Engineer: The target is the Activator of Hsp90 ATPase homologue 1/2-like C-terminal domain-containing protein from Bacillales.

Target sequence: MTSQLSNVTKIRINKPAADVFEAFVDPDKLAQFWFAGSGRLEQGRTFIWRYEEYNAEVPIYIAELVQNERIVYHWGGENGGNLVTIKLYPEQPSTTVIEVTEQGFDANANSEQLRQDMIGNKEGWTYMLTCLKGYLEFGVKLRASLVF

Starting binder: NELEDIVEDLMEADDIDDKLRALRRFRDYVEDLIDLGKNSDTPFNKIMRPEFKKLYKDLEEEIREAEEEKRKQ

The two are predicted to dock like this:
């Protein structure tokens, strides 16, 4: 495991940790900024995240779910790829720092492919977390071509 | 982060010039996202690519509409 690499993406959202947590866990809320989810997230189960308009989907396995504090999942299901850890750090009752750590990038892979994978995934998280901020703080749905 | 600043500028734009500036920054940012991950086959990058491409097209349309509105002013 010493040959694994990780990246970290952070954002501050001016909402309580409970609101941030529910935005990921509740499929009705998740769909307002990201995927159509197959159900409310539960520890030890696999769920399907879909973009219906693109007929694209990915299974995710929920390895750990700690109310208002942490969500840990694998891309691609239980035997799938990278592990994602979403941690929520409350700063005052109305502000939360979200820290997303993605682990599992193969340090021994081709260096150009590794760079593309790690940078692409990190920028993808930056985009998604910003969509979440827009949804929670302003009620804006960036993904649906809602441009103000 | 840069995207966060762009979105705030769009939400706070007071006139068409500020809106266009923010929209063009957003489009350029998304173009960079598409390029950065273009050869990545991770599950995350694969599922996000069509989203980024659609966003780029939508931003170009918003820019065209705003440019037309400015021309009428």

Analyst: All structures and outcomes here are model predictions, untested by experiment.

Engineer: The first trial swaps binder glycine 37 to histidine and phenylalanine 52 to tyrosine. What happens?

Analyst: Gly37 grazes target Gln116 and Gly120, while Phe52 rests against target Tyr127. The pair is far superior by the score and becomes the template. Both positions keep their partners, and binder Leu59 gains target Leu146. These contacts hardly explain the gain, and neither swap can be credited alone.

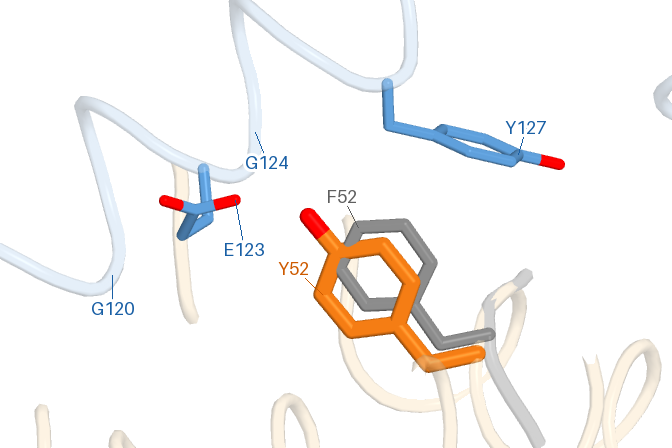
Phenylalanine 52 to tyrosine, with the old side chain gray, the new orange, and target Gly120, Glu123, Gly124 and Tyr127 blue. In every panel, a dashed line is a polar contact in that particular model; the text follows the consensus of the predictions, so the two can differ.

Engineer: And threonine 42 to asparagine with asparagine 45 to lysine?

Analyst: Both originals hydrogen-bond to target Asn121. Computed binding goes down sharply. Lys45 trades that partner for a salt bridge to target Asp117, Asn42 loses threonine's packing, and binder Asn39 loses its backbone bonds to the target. The new charge pair apparently cannot offset a loosened loop.

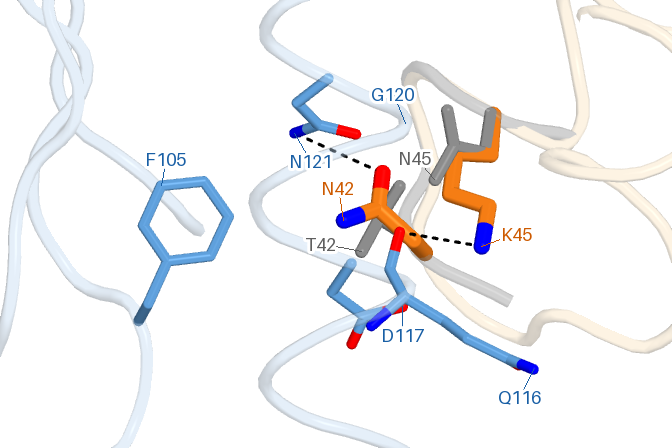
Threonine 42 to asparagine and asparagine 45 to lysine, near target Asp117 and Asn121.

Engineer: What about leucine 3 to isoleucine?

Analyst: Leu3 touches target Thr126, Tyr127 and Thr130. The swap is predicted to be neutral, so the template stays. Ile3 keeps only Thr130, suggesting some tolerance here.

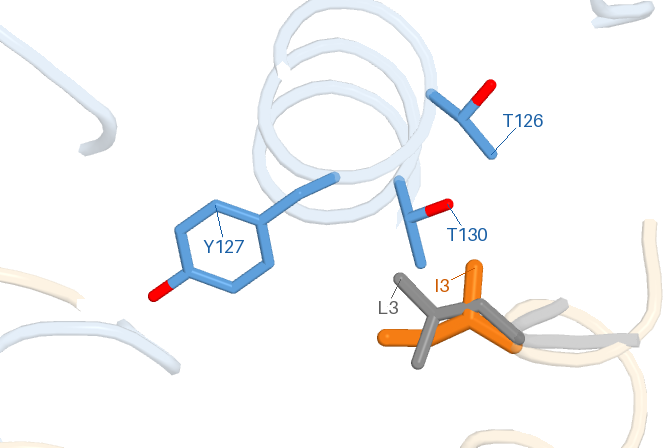
Leucine 3 to isoleucine, beside target Thr126, Tyr127 and Thr130.

Engineer: Asparagine 1 to leucine, plus proline 50 to isoleucine?

Analyst: Asn1 meets target Thr126, and Pro50 target Tyr54. The result is far inferior by the score. No reliable bound arrangement emerges, so contacts cannot explain it.

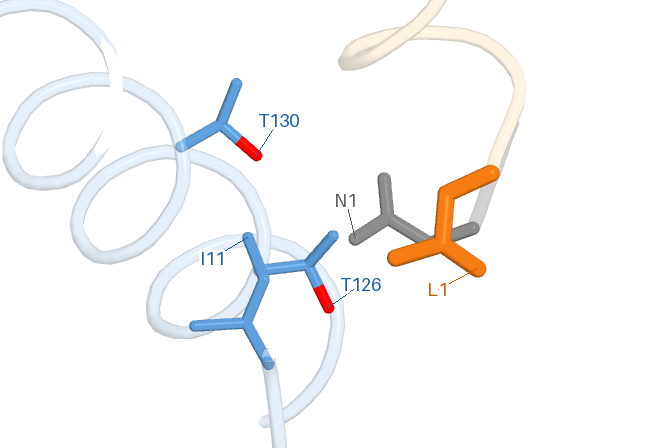
Asparagine 1 to leucine, with target Ile11, Thr126 and Thr130.

Engineer: How does serine 40 to alanine fare?

Analyst: Ser40 lies against target Gln116 and Asp117, hydrogen-bonding to both. Computed binding is essentially unchanged, and serine stays. Ala40 still touches Gln116, and binder Asp41 gains a backbone bond to Asp117, perhaps compensating.

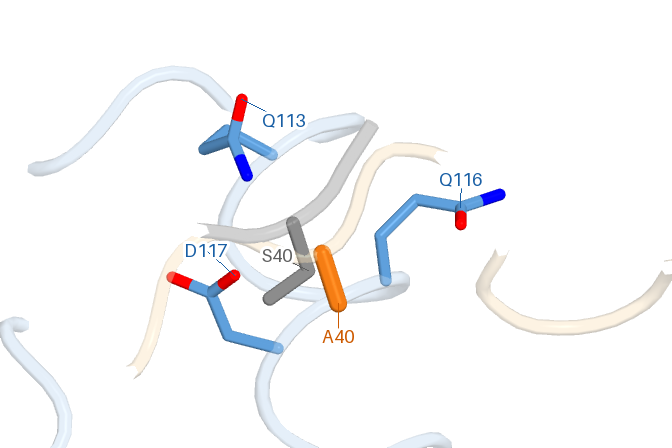
Serine 40 to alanine, near target Gln113, Gln116 and Asp117.

Engineer: Glutamate 4 to lysine with asparagine 45 to tyrosine?

Analyst: Glu4 forms a salt bridge with target Lys133, and Asn45 bonds to target Asn121. The pair is predicted to be strongly deleterious, and the binder cannot be placed with confidence. Charge repulsion or crowding by the ring could be responsible.

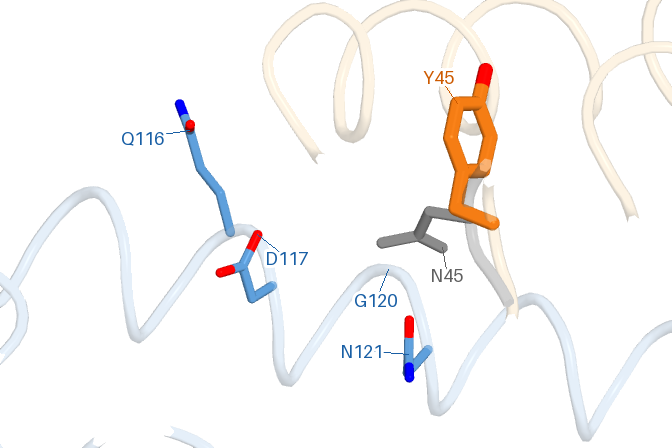
Asparagine 45 to tyrosine, near target Asp117, Gly120 and Asn121.

Engineer: What of glutamate 51 to valine and glutamate 62 to lysine?

Analyst: Glu51 pairs with target Arg143 and hydrogen-bonds to target Tyr54 and Tyr127; Glu62 only brushes target Leu146 and Val147. Predicted binding is weaker. Val51 offers packing alone, while Lys62 remains peripheral. Losing Glu51's polar bonds is the likelier cause, though it isn't isolated.

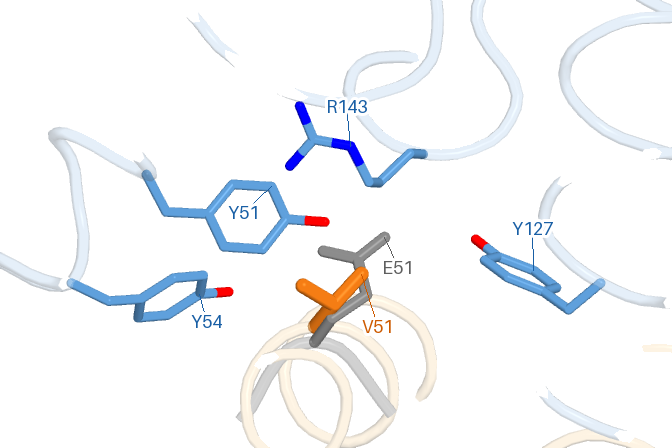
Glutamate 51 to valine, among target Tyr51, Tyr54, Tyr127 and Arg143.

Engineer: Asparagine 39 to glutamine with proline 50 to lysine?

Analyst: Asn39 makes backbone bonds to target Gln113 and Gln116, and Pro50 leans on target Tyr54. Computed binding goes down. Gln39 loses the Gln116 bond, Lys50 still meets Tyr54, and binder Tyr29 and Asn45 lose hydrogen bonds. Either swap might shift how the binder sits.

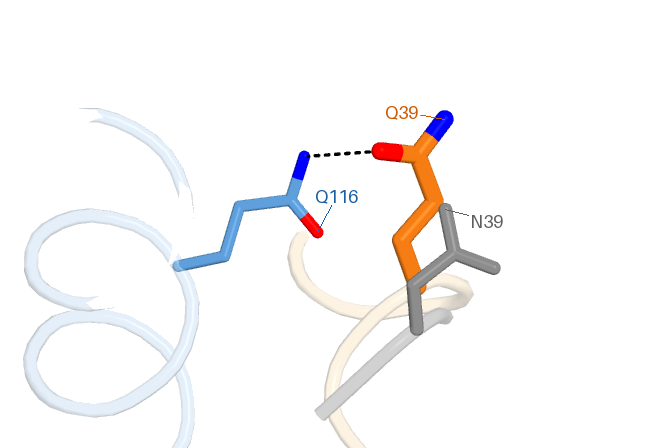
Asparagine 39 to glutamine, beside target Gln116.

Engineer: And phenylalanine 44 to methionine?

Analyst: Phe44 nestles among target Trp34, Trp75, Asn121, Gly124 and Trp125. This trial is inferior by the score. Met44 reaches all but Asn121, yet a flexible chain probably fills this aromatic pocket less well than a flat ring.

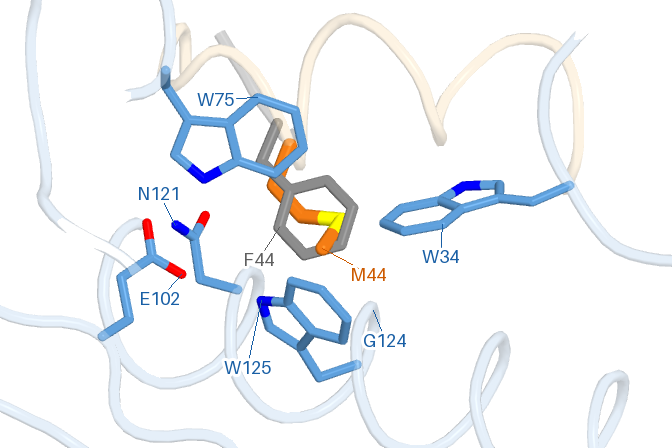
Phenylalanine 44 to methionine, among target Trp34, Trp75 and Trp125.

Engineer: What does proline 50 to isoleucine do alone?

Analyst: Pro50 contacts just target Tyr54. Predicted binding is much weaker. Ile50 keeps that contact, but binder Thr42 loses target Asn121 and binder Ser40 loses packing against target Asp117. Proline may set a backbone shape that positions the preceding loop.

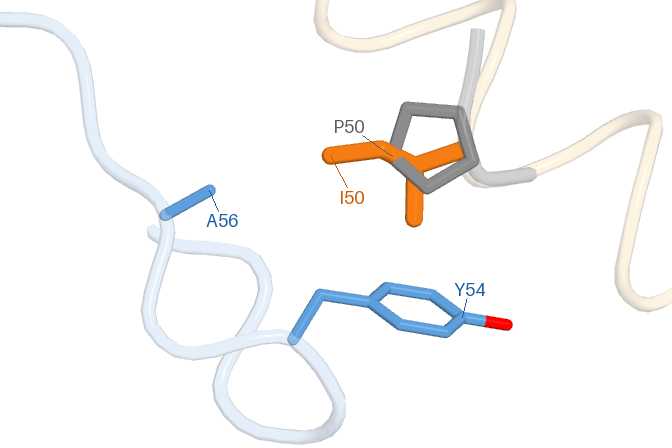
Proline 50 to isoleucine, near target Tyr54 and Ala56.

Engineer: Proline 50 to tryptophan with lysine 54 to phenylalanine?

Analyst: Both originals touch target Tyr54. Computed binding drops steeply. The new rings touch it too, but binder Tyr29, Asn39 and Ser40 lose contacts. That fits a shaping role for proline, although Phe54 may contribute.

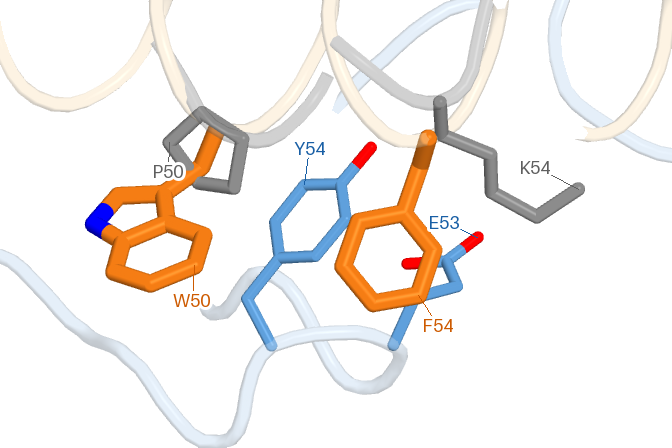
Proline 50 to tryptophan and lysine 54 to phenylalanine, beside target Glu53 and Tyr54.

Engineer: How about valine 7 to leucine?

Analyst: Val7, in the first helix, touches target Thr130 and Leu142. Predicted binding is much stronger, making this the template. Leu7 reaches target Lys133, Gly134, Phe138 and Leu142, and binder Lys54 and Leu55 gain target Ala144. The longer side chain probably fills hydrophobic space that valine leaves open.

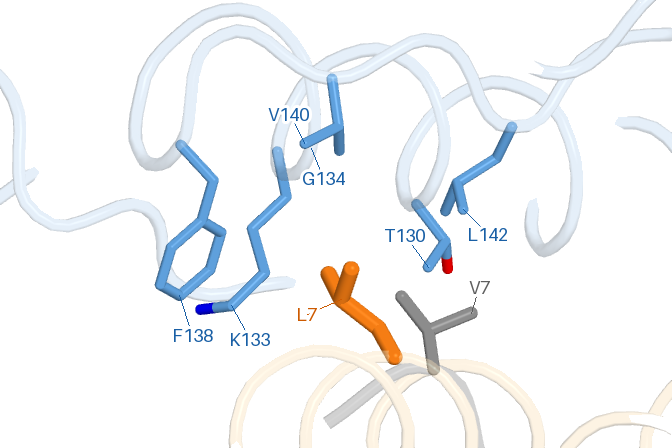
Valine 7 to leucine, among target Lys133, Gly134, Phe138 and Leu142.

Engineer: Glutamate 51 to proline?

Analyst: Glu51 now bonds to target Tyr127, Arg143 and the Ala144 backbone. The swap is predicted to be highly deleterious. Pro51 merely rests against target Tyr51 and Tyr54. As with valine, the polar bonds vanish, and proline may also distort the helix.

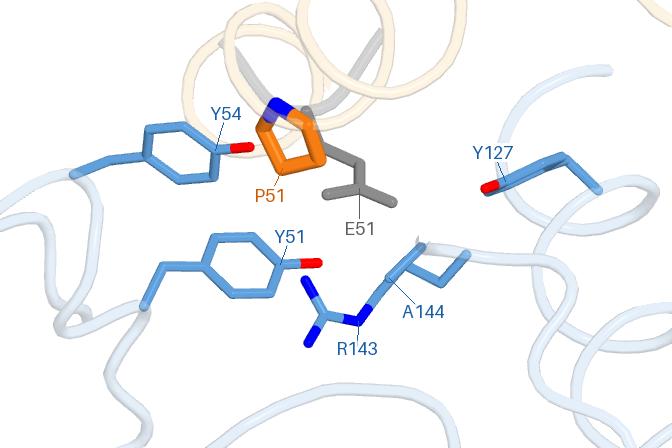
Glutamate 51 to proline, near target Tyr127, Arg143 and Ala144.

Engineer: And aspartate 58 to asparagine?

Analyst: Asp58 hydrogen-bonds to the backbone of target Ser145. Computed binding goes down. Asn58 loses that bond and only skims target Leu146, perhaps because a neutral amide is a poorer acceptor than a carboxylate.

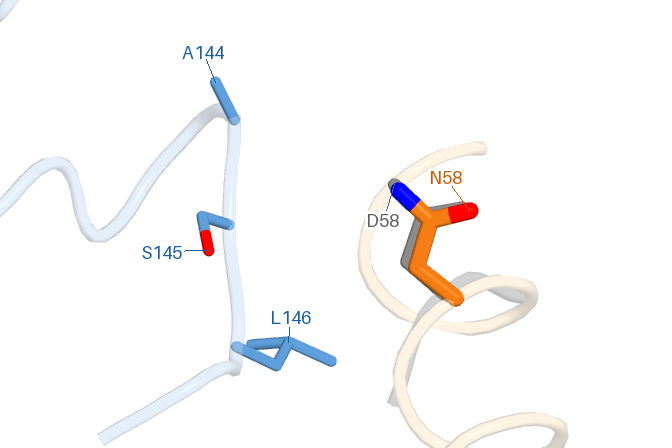
Aspartate 58 to asparagine, beside target Ala144, Ser145 and Leu146.

Engineer: Leucine 3 to isoleucine together with threonine 42 to tyrosine?

Analyst: Leu3 touches target Tyr127 and Thr130; Thr42 touches target Asp117 and Asn121. The pair is predicted to be beneficial and becomes the template. Ile3 meets target Thr126 and Thr130. Tyr42 spreads over target Asn82, Phe105 and Asp117 and bonds to the Asp106 backbone. Since Ile3 alone is neutral on an earlier template, tyrosine's reach probably supplies the gain.

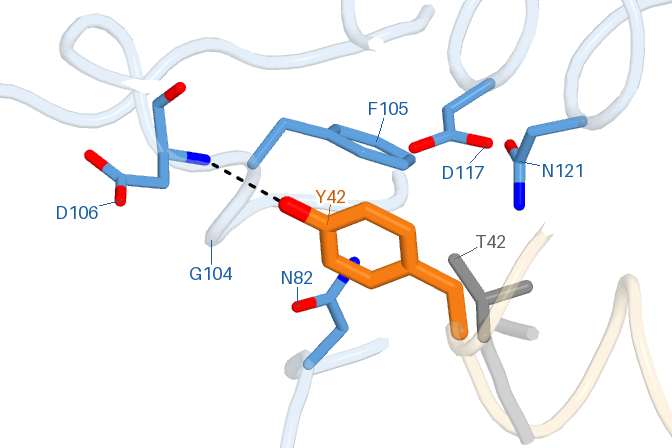
Threonine 42 to tyrosine, among target Asn82, Phe105, Asp106 and Asp117.

Engineer: Tyrosine 42 to arginine with proline 50 to methionine?

Analyst: Tyr42 holds those contacts, and Pro50 still meets target Tyr54. The design is far inferior by the score. Arg42 gains a salt bridge to target Asp117 but loses Asn82 and Asp106, while Met50 keeps Tyr54. Losing either the tyrosine's fit or the proline's rigidity could account for it.

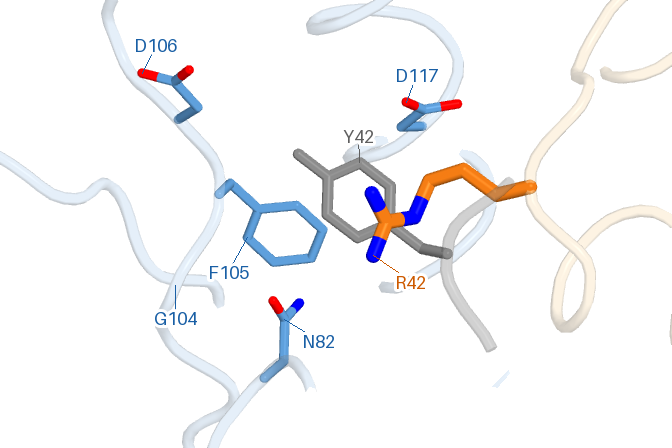
Tyrosine 42 to arginine, near target Asn82, Phe105, Asp106 and Asp117.

Engineer: Which design is best overall?

Analyst: The template carrying Ile3, Leu7, His37, Tyr42 and Tyr52, with predicted binding far stronger than at the start: NEIEDILEDLMEADDIDDKLRALRRFRDYVEDLIDLHKNSDYPFNKIMRPEYKKLYKDLEEEIREAEEEKRKQ

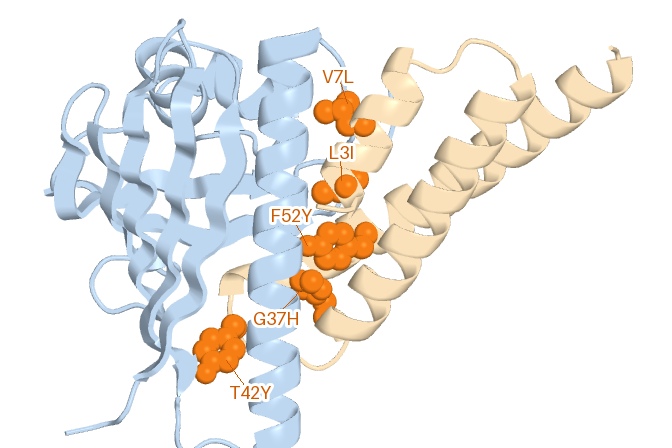
The final complex, with the target pale blue, the binder pale orange and changed side chains as orange spheres.

Engineer: What does this target want from a binder?

Analyst: The predictions favor an aromatic ring at binder position 44 for the tryptophan pocket, leucine at 7 reaching target Phe138, and probably tyrosine at 42 against target Phe105. They favor acidic side chains at 51 and 58, facing target Arg143 and the Ser145 backbone, and proline at 50. Binder His37 and Tyr52 are supported only as a pair, and the case for keeping Glu4 and Asn45 also rests on combined swaps.

They argue against removing those polar anchors or replacing Pro50, even with residues that preserve its contact. Both designs that add a salt bridge to target Asp117 fare far worse, so a new charge pair is no assurance of stronger predicted binding.